A minibinder against the transcriptional regulator WhiB

The target was WhiB, one of a family of small transcriptional regulators in actinobacteria. Its site spanned helices and loops, with aromatic and aliphatic side chains bordered by charged ones.

Target sequence: MDNWRDHAACRHEDPDLFFPIGTTGPAHVQTQHAKAVCGRCSVREECLDWALDTGQGIGIWGGTTEPERRALHRRARSRPRSG

Starting binder, 90 residues: SEEEEIKRLIRKAVRDIINALRAAPERDNPLIRRALRLREEIEEKGLSLERVAEIRDALIEVDAYLEGSNRWEIRMKIRFYRRLADELLQ

All structures and outcomes described here came from computation, and none was measured.

Binder helix 4 supplied most of the starting interface. Its Trp72 and Glu73 lay against the target's N-terminal region, while Met76, Lys77 and Phe80 gathered around target Phe19. Binder helix 1 ran past target Ile21, Gly57 and Ile58. Each candidate was built on the best design so far, the incumbent, and compared with it.

The first candidate, Glu5Pro/Lys77Phe/Arg83Leu, came out far behind in the prediction. Binder Glu5 had rested on target Ile21, Lys77 had hydrogen-bonded to target Gln56, and Arg83 had formed a salt bridge with target Asp16. The new complex could not be modelled reliably. Lost polar contacts or a proline within helix 1 might have been responsible.

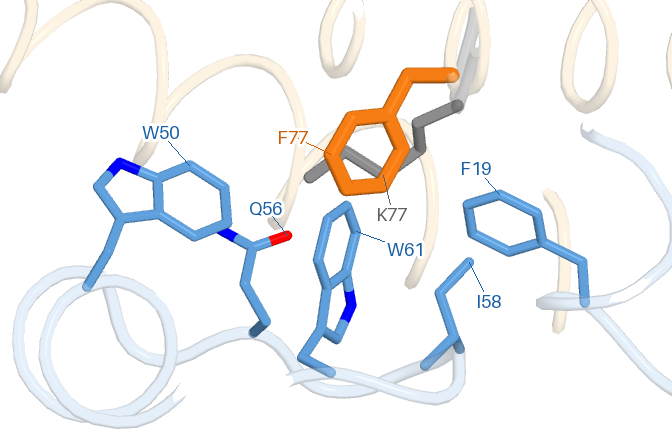
Lys77Phe, with the old side chain gray, the new one orange, and target Phe19, Gln56, Ile58 and neighbours blue. Each close-up shows one of several predicted models, with close polar atoms joined by dashes; some don't hold up in repeat predictions, and the text doesn't count them.

Arg71Tyr/Lys77Glu was predicted to weaken binding greatly. Binder Arg71 had sat near the like charge of target Arg5, and Lys77 had lain across target Phe19 and Ile58. No dependable pose emerged. Glutamate may have brought its charge too near that nonpolar surface, though the swaps were not separated here.

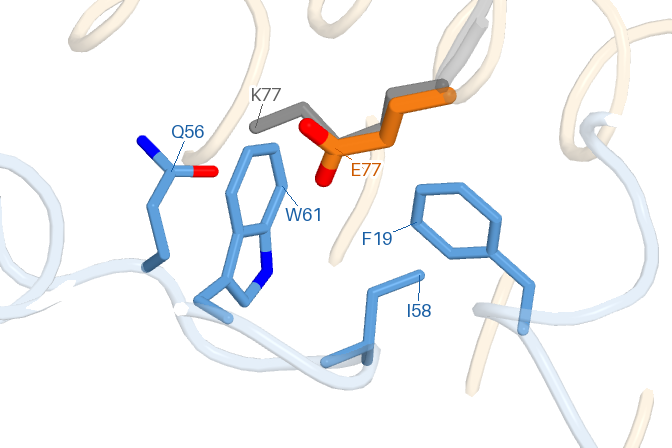
Lys77Glu beside target Phe19, Gln56, Ile58 and Trp61.

Arg15Tyr/Glu73Gln fell behind in the prediction. Binder Arg15 had only grazed the target, and tyrosine found no lasting contact. Gln73 traded a salt bridge to target Arg5 for a hydrogen bond and touched target Trp4 instead of Trp50. Binder Lys12 also let go of target Gly57 and Ile58, so the cost could have come from either helix.

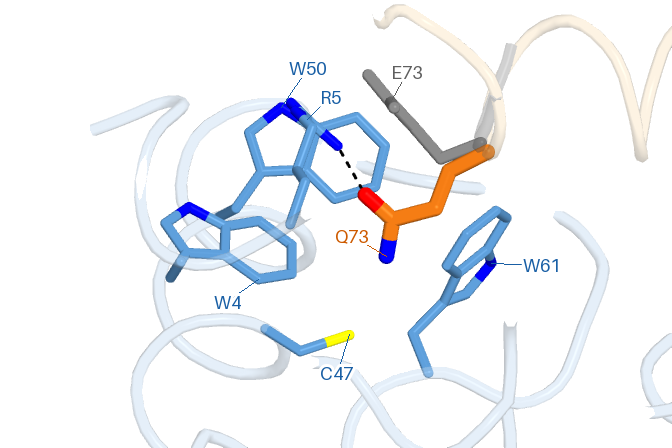
Glu73Gln among target Trp4, Arg5, Trp50 and Trp61.

With Trp72Glu/Glu73Gln, predicted binding weakened. Binder Trp72 had covered target Trp4, Arg5, Ala8, Cys10 and Arg11 and hydrogen-bonded to the Arg5 backbone. Glutamate gave that up and placed a negative charge near target Asp6. This seemed the likelier cause, although Gln73 again lacked the salt bridge.

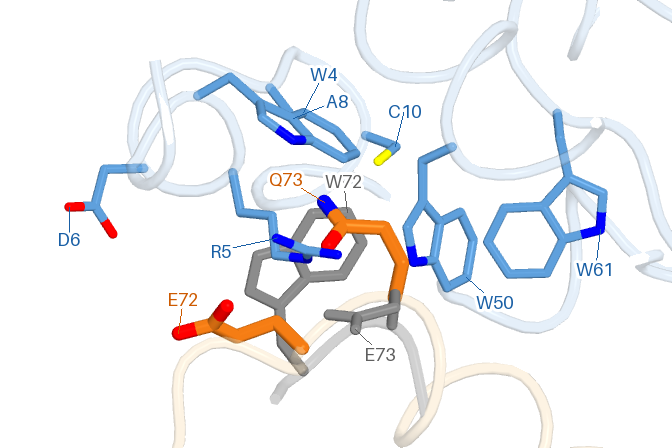
Trp72Glu/Glu73Gln with target Trp4, Arg5, Asp6 and Trp61.

Met76Ser/Leu84Asn trailed the incumbent, still the starting design, in the prediction. Binder Met76 had nestled against target Pro15, Phe19 and Trp61, and Leu84 against target Ile21. The polar replacements scarcely reached the target, suggesting that nonpolar bulk mattered at one or both positions.

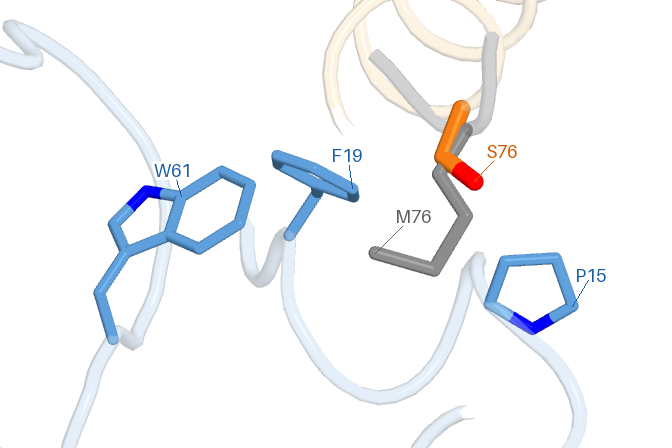
Met76Ser facing target Pro15, Phe19 and Trp61.

Asn70Pro/Arg83Lys came out ahead in the prediction and became the incumbent. Binder Lys83 kept the salt bridge to target Asp16, while Pro70 lost asparagine's hydrogen bond to target Asp6 and made no stable contact in its place. The contacts did not explain the gain; proline may have stiffened the loop before helix 4.

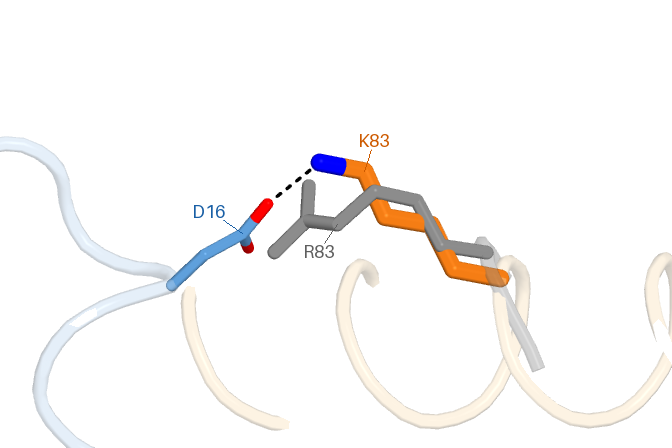
Arg83Lys opposite target Asp16.

Asp16Ser/Glu73Gln/Lys77Leu was predicted to strengthen binding, and all three swaps were carried forward. The binder shifted, and Ser16, where aspartate had made no steady contact, hydrogen-bonded with target Gln56 and the Gly57 backbone. Binder Asn19 reached the backbone of target Thr54, while Ile6 left target Ile21. Leu77 gave up lysine's hydrogen bond but added target Trp61 to its packing on Phe19 and Ile58, plausibly a better match for that greasy patch. Gln73 hydrogen-bonded to target Arg5. Having appeared in two unsuccessful candidates, it may have depended on its companions or simply been carried by them.

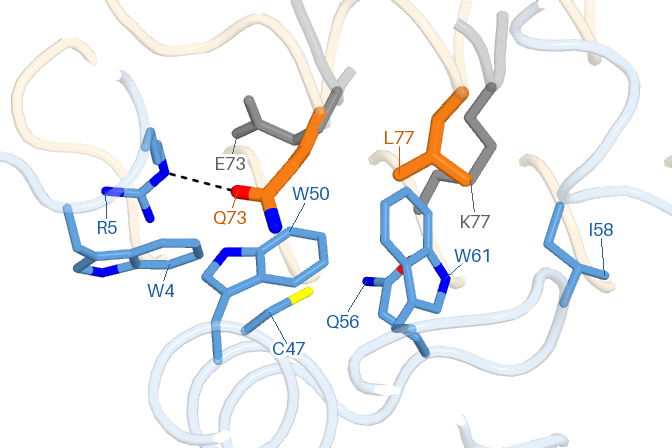
Glu73Gln/Lys77Leu with target Arg5, Trp50, Gln56, Ile58 and Trp61.

The prediction put Ala20Asn/Gln73Phe far behind this new incumbent. Binder Asn20, like alanine, only brushed the target. Phe73 packed among target Trp4, Arg5, Cys47, Trp50 and Trp61, but glutamine's hydrogen bond disappeared, as did the hold of binder Ser16 on target Gln56 and Gly57. Accommodating the ring may have displaced helix 1.

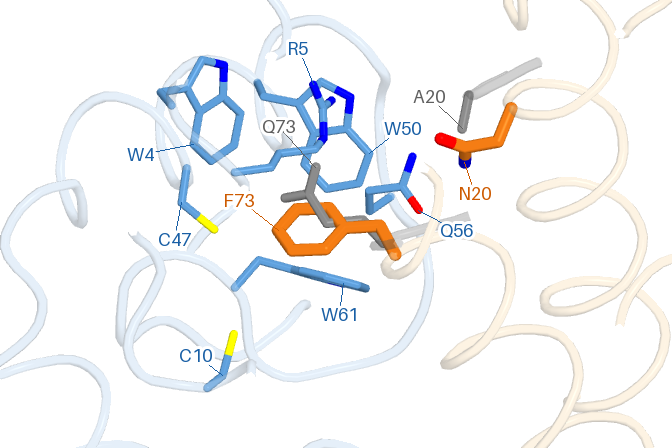
Ala20Asn/Gln73Phe near target Trp4, Cys47, Trp50, Gln56 and Trp61.

For Leu9Phe/Gln73Lys, predicted binding was much weaker, and the binder had no trustworthy placement. Binder Leu9 had touched target Ile21, and Gln73 had hydrogen-bonded to target Arg5. Lysine could have been repelled by that arginine, or phenylalanine could have crowded the isoleucine.

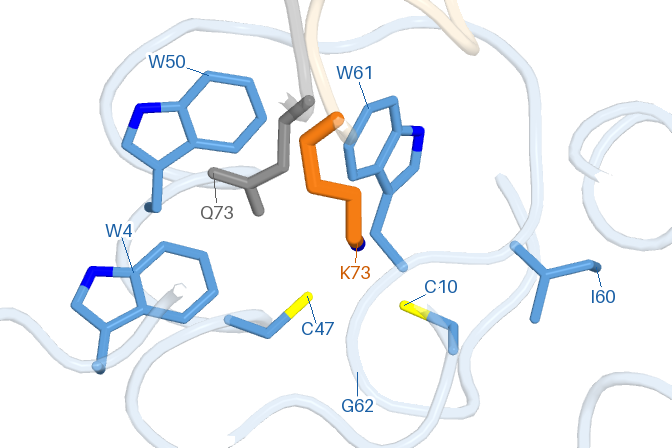
Gln73Lys amid target Trp4, Cys47, Trp50 and Trp61.

Asn19Thr/Gln73Leu/Leu77Met landed far behind in the prediction. These swaps replaced the binder's hydrogen-bonding partners for target Thr54 and Arg5, along with the leucine lying on target Phe19, Ile58 and Trp61. Without a reliable model of the complex, the loss could not be traced to any one of them.

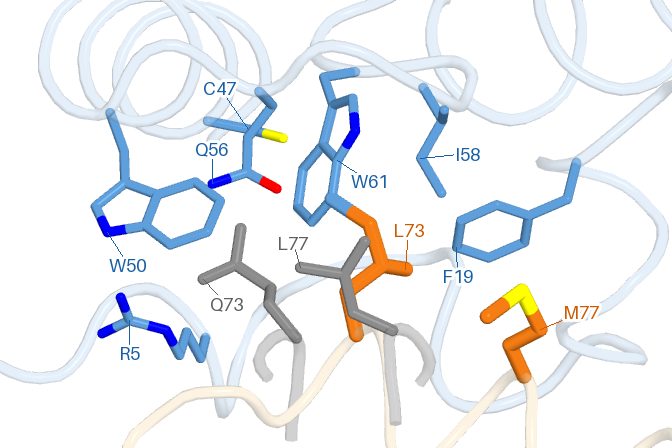
Gln73Leu/Leu77Met alongside target Arg5, Phe19, Trp50, Ile58 and Trp61.

Glu54Arg/Arg71Tyr moved ahead in the prediction and took over as incumbent. Binder position 54, on helix 3, had no persistent target contact with either residue. Tyr71 packed against target Arg5, where previously two positive charges had sat close together. Relief of that repulsion was a reasonable, though unisolated, explanation. It also pointed to Lys77Glu as the likelier liability when Arg71Tyr was first tried.

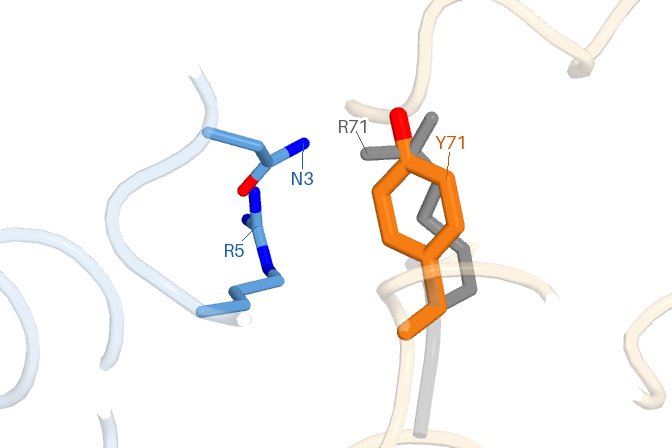
Arg71Tyr next to target Asn3 and Arg5.

Pro70Gly/Arg79Ala was predicted to weaken binding. By now binder Pro70 rested on target Asn3 and made a backbone hydrogen bond to target Arg11; glycine made one to Asn3 instead. Ala79 lost arginine's packing on target Pro15 and salt bridge with target Asp16, and binder Phe80 slipped off target Ile21. A looser loop and the missing charge pair could both have contributed.

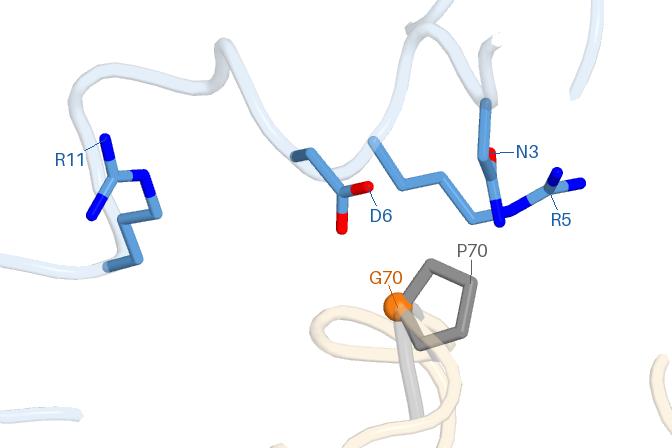
Pro70Gly with target Asn3, Arg5, Asp6 and Arg11.

Lys12Thr/Ala23Asn came out behind in the prediction. On binder helix 1, Thr12 retained lysine's contact with target Ile58 and added Gly57, while Asn23 settled against target Thr54, which alanine had hardly reached. These contacts offered no clear reason for the decline.

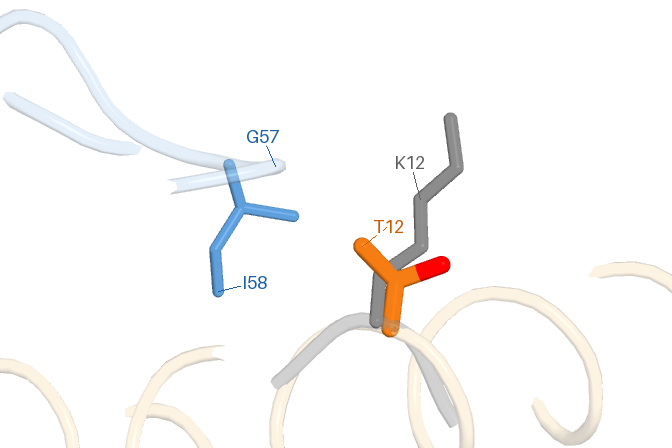
Lys12Thr beside target Gly57 and Ile58.

Ser16Thr/Gln73Ile sharply weakened predicted binding and left the pose uncertain. In the incumbent, binder Ser16 hydrogen-bonded to the target loop at Gln56 and Gly57, and Gln73 now lay among target Trp4, Trp50 and Trp61. Both replacements branch at the beta carbon, which might have crowded these spots or destabilized the helices.

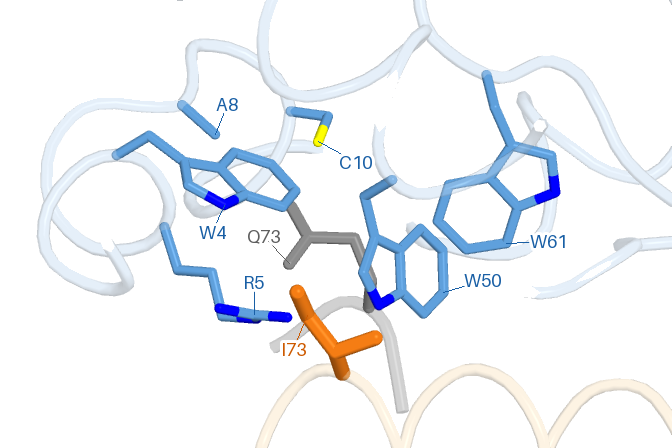
Gln73Ile among target Trp4, Arg5, Trp50 and Trp61.

Met76Ala/Leu77Pro dropped far behind in the prediction. Binder Met76 had spanned target Pro15, Phe18, Phe19 and Trp61, of which alanine kept only Phe19, and Pro77 lost target Ile58. The binder moved, with Tyr71 gaining target Asn3 and Asp6 as Lys12 and Ser16 lost target Ile58 and Gln56. Proline, lacking a backbone NH, probably disturbed helix 4 and compounded the lost packing.

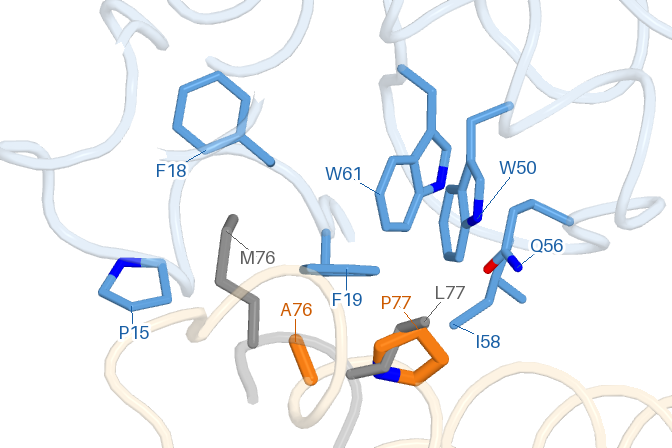
Met76Ala/Leu77Pro facing target Pro15, Phe18, Phe19, Ile58 and Trp61.

Ala13Lys/Tyr71Glu/Arg79Trp was predicted to weaken binding severely, and no convincing complex was obtained. Binder Ala13 had skimmed target Ile58, Tyr71 had leaned on target Arg5, and Arg79 had paired with target Asp16. Tryptophan could not supply that salt bridge, but the other swaps may have mattered as much.

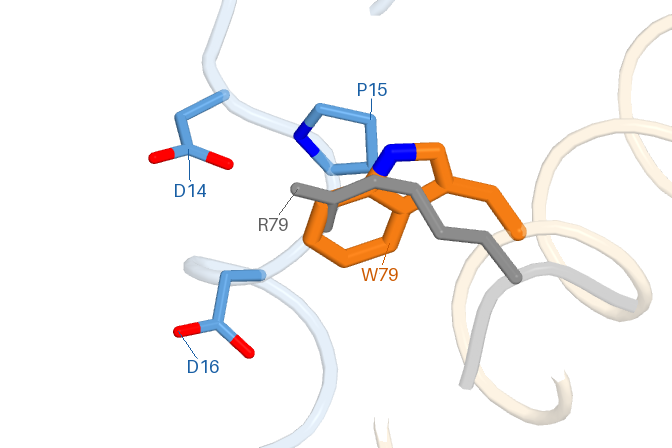
Arg79Trp near target Asp14, Pro15 and Asp16.

The best design was therefore the incumbent carrying Asp16Ser/Glu54Arg/Asn70Pro/Arg71Tyr/Glu73Gln/Lys77Leu/Arg83Lys. It stood far ahead of the start in the prediction, with a confidently modelled interface.

Final sequence: SEEEEIKRLIRKAVRSIINALRAAPERDNPLIRRALRLREEIEEKGLSLERVARIRDALIEVDAYLEGSPYWQIRMLIRFYRKLADELLQ

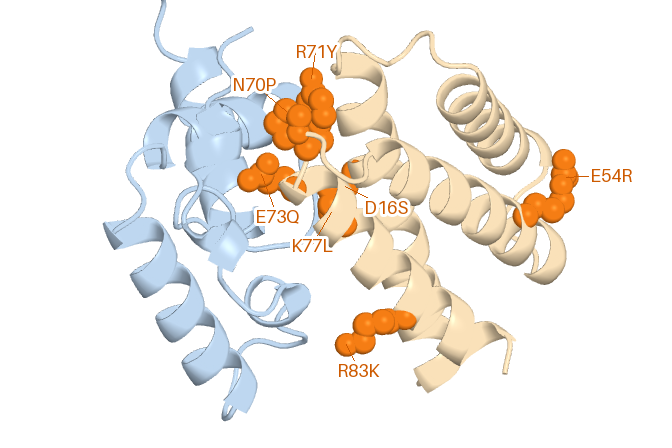
The whole final complex, with the target pale blue, the binder pale orange and side chains differing from the start as orange spheres.

Taken together, the predictions favored a nonpolar face on binder helix 4, with Met76, Leu77 and Phe80 covering the patch around target Phe19, Ile58 and Trp61, and Trp72 providing a broad ring against target Cys10, Arg11 and Pro15. Around this core they favored positive side chains at binder positions 79 and 83 for target Asp16, and a loop carrying Pro70 and an uncharged aromatic at 71 beside target Arg5. On helix 1, small polar Ser16 and Asn19 suited the target's stretch from Thr54 to Gly57, with Lys12 resting on target Ile58. Glutamine at binder position 73 fitted among the target's tryptophans in the final pose.

Because the swaps always came in groups, these preferences remained inferences. The predictions argued against hydrophobic or positive replacements at binder position 73, glutamate at 72 or 77, small side chains at 76, loss of the charge at 79, and proline within the contacting helices.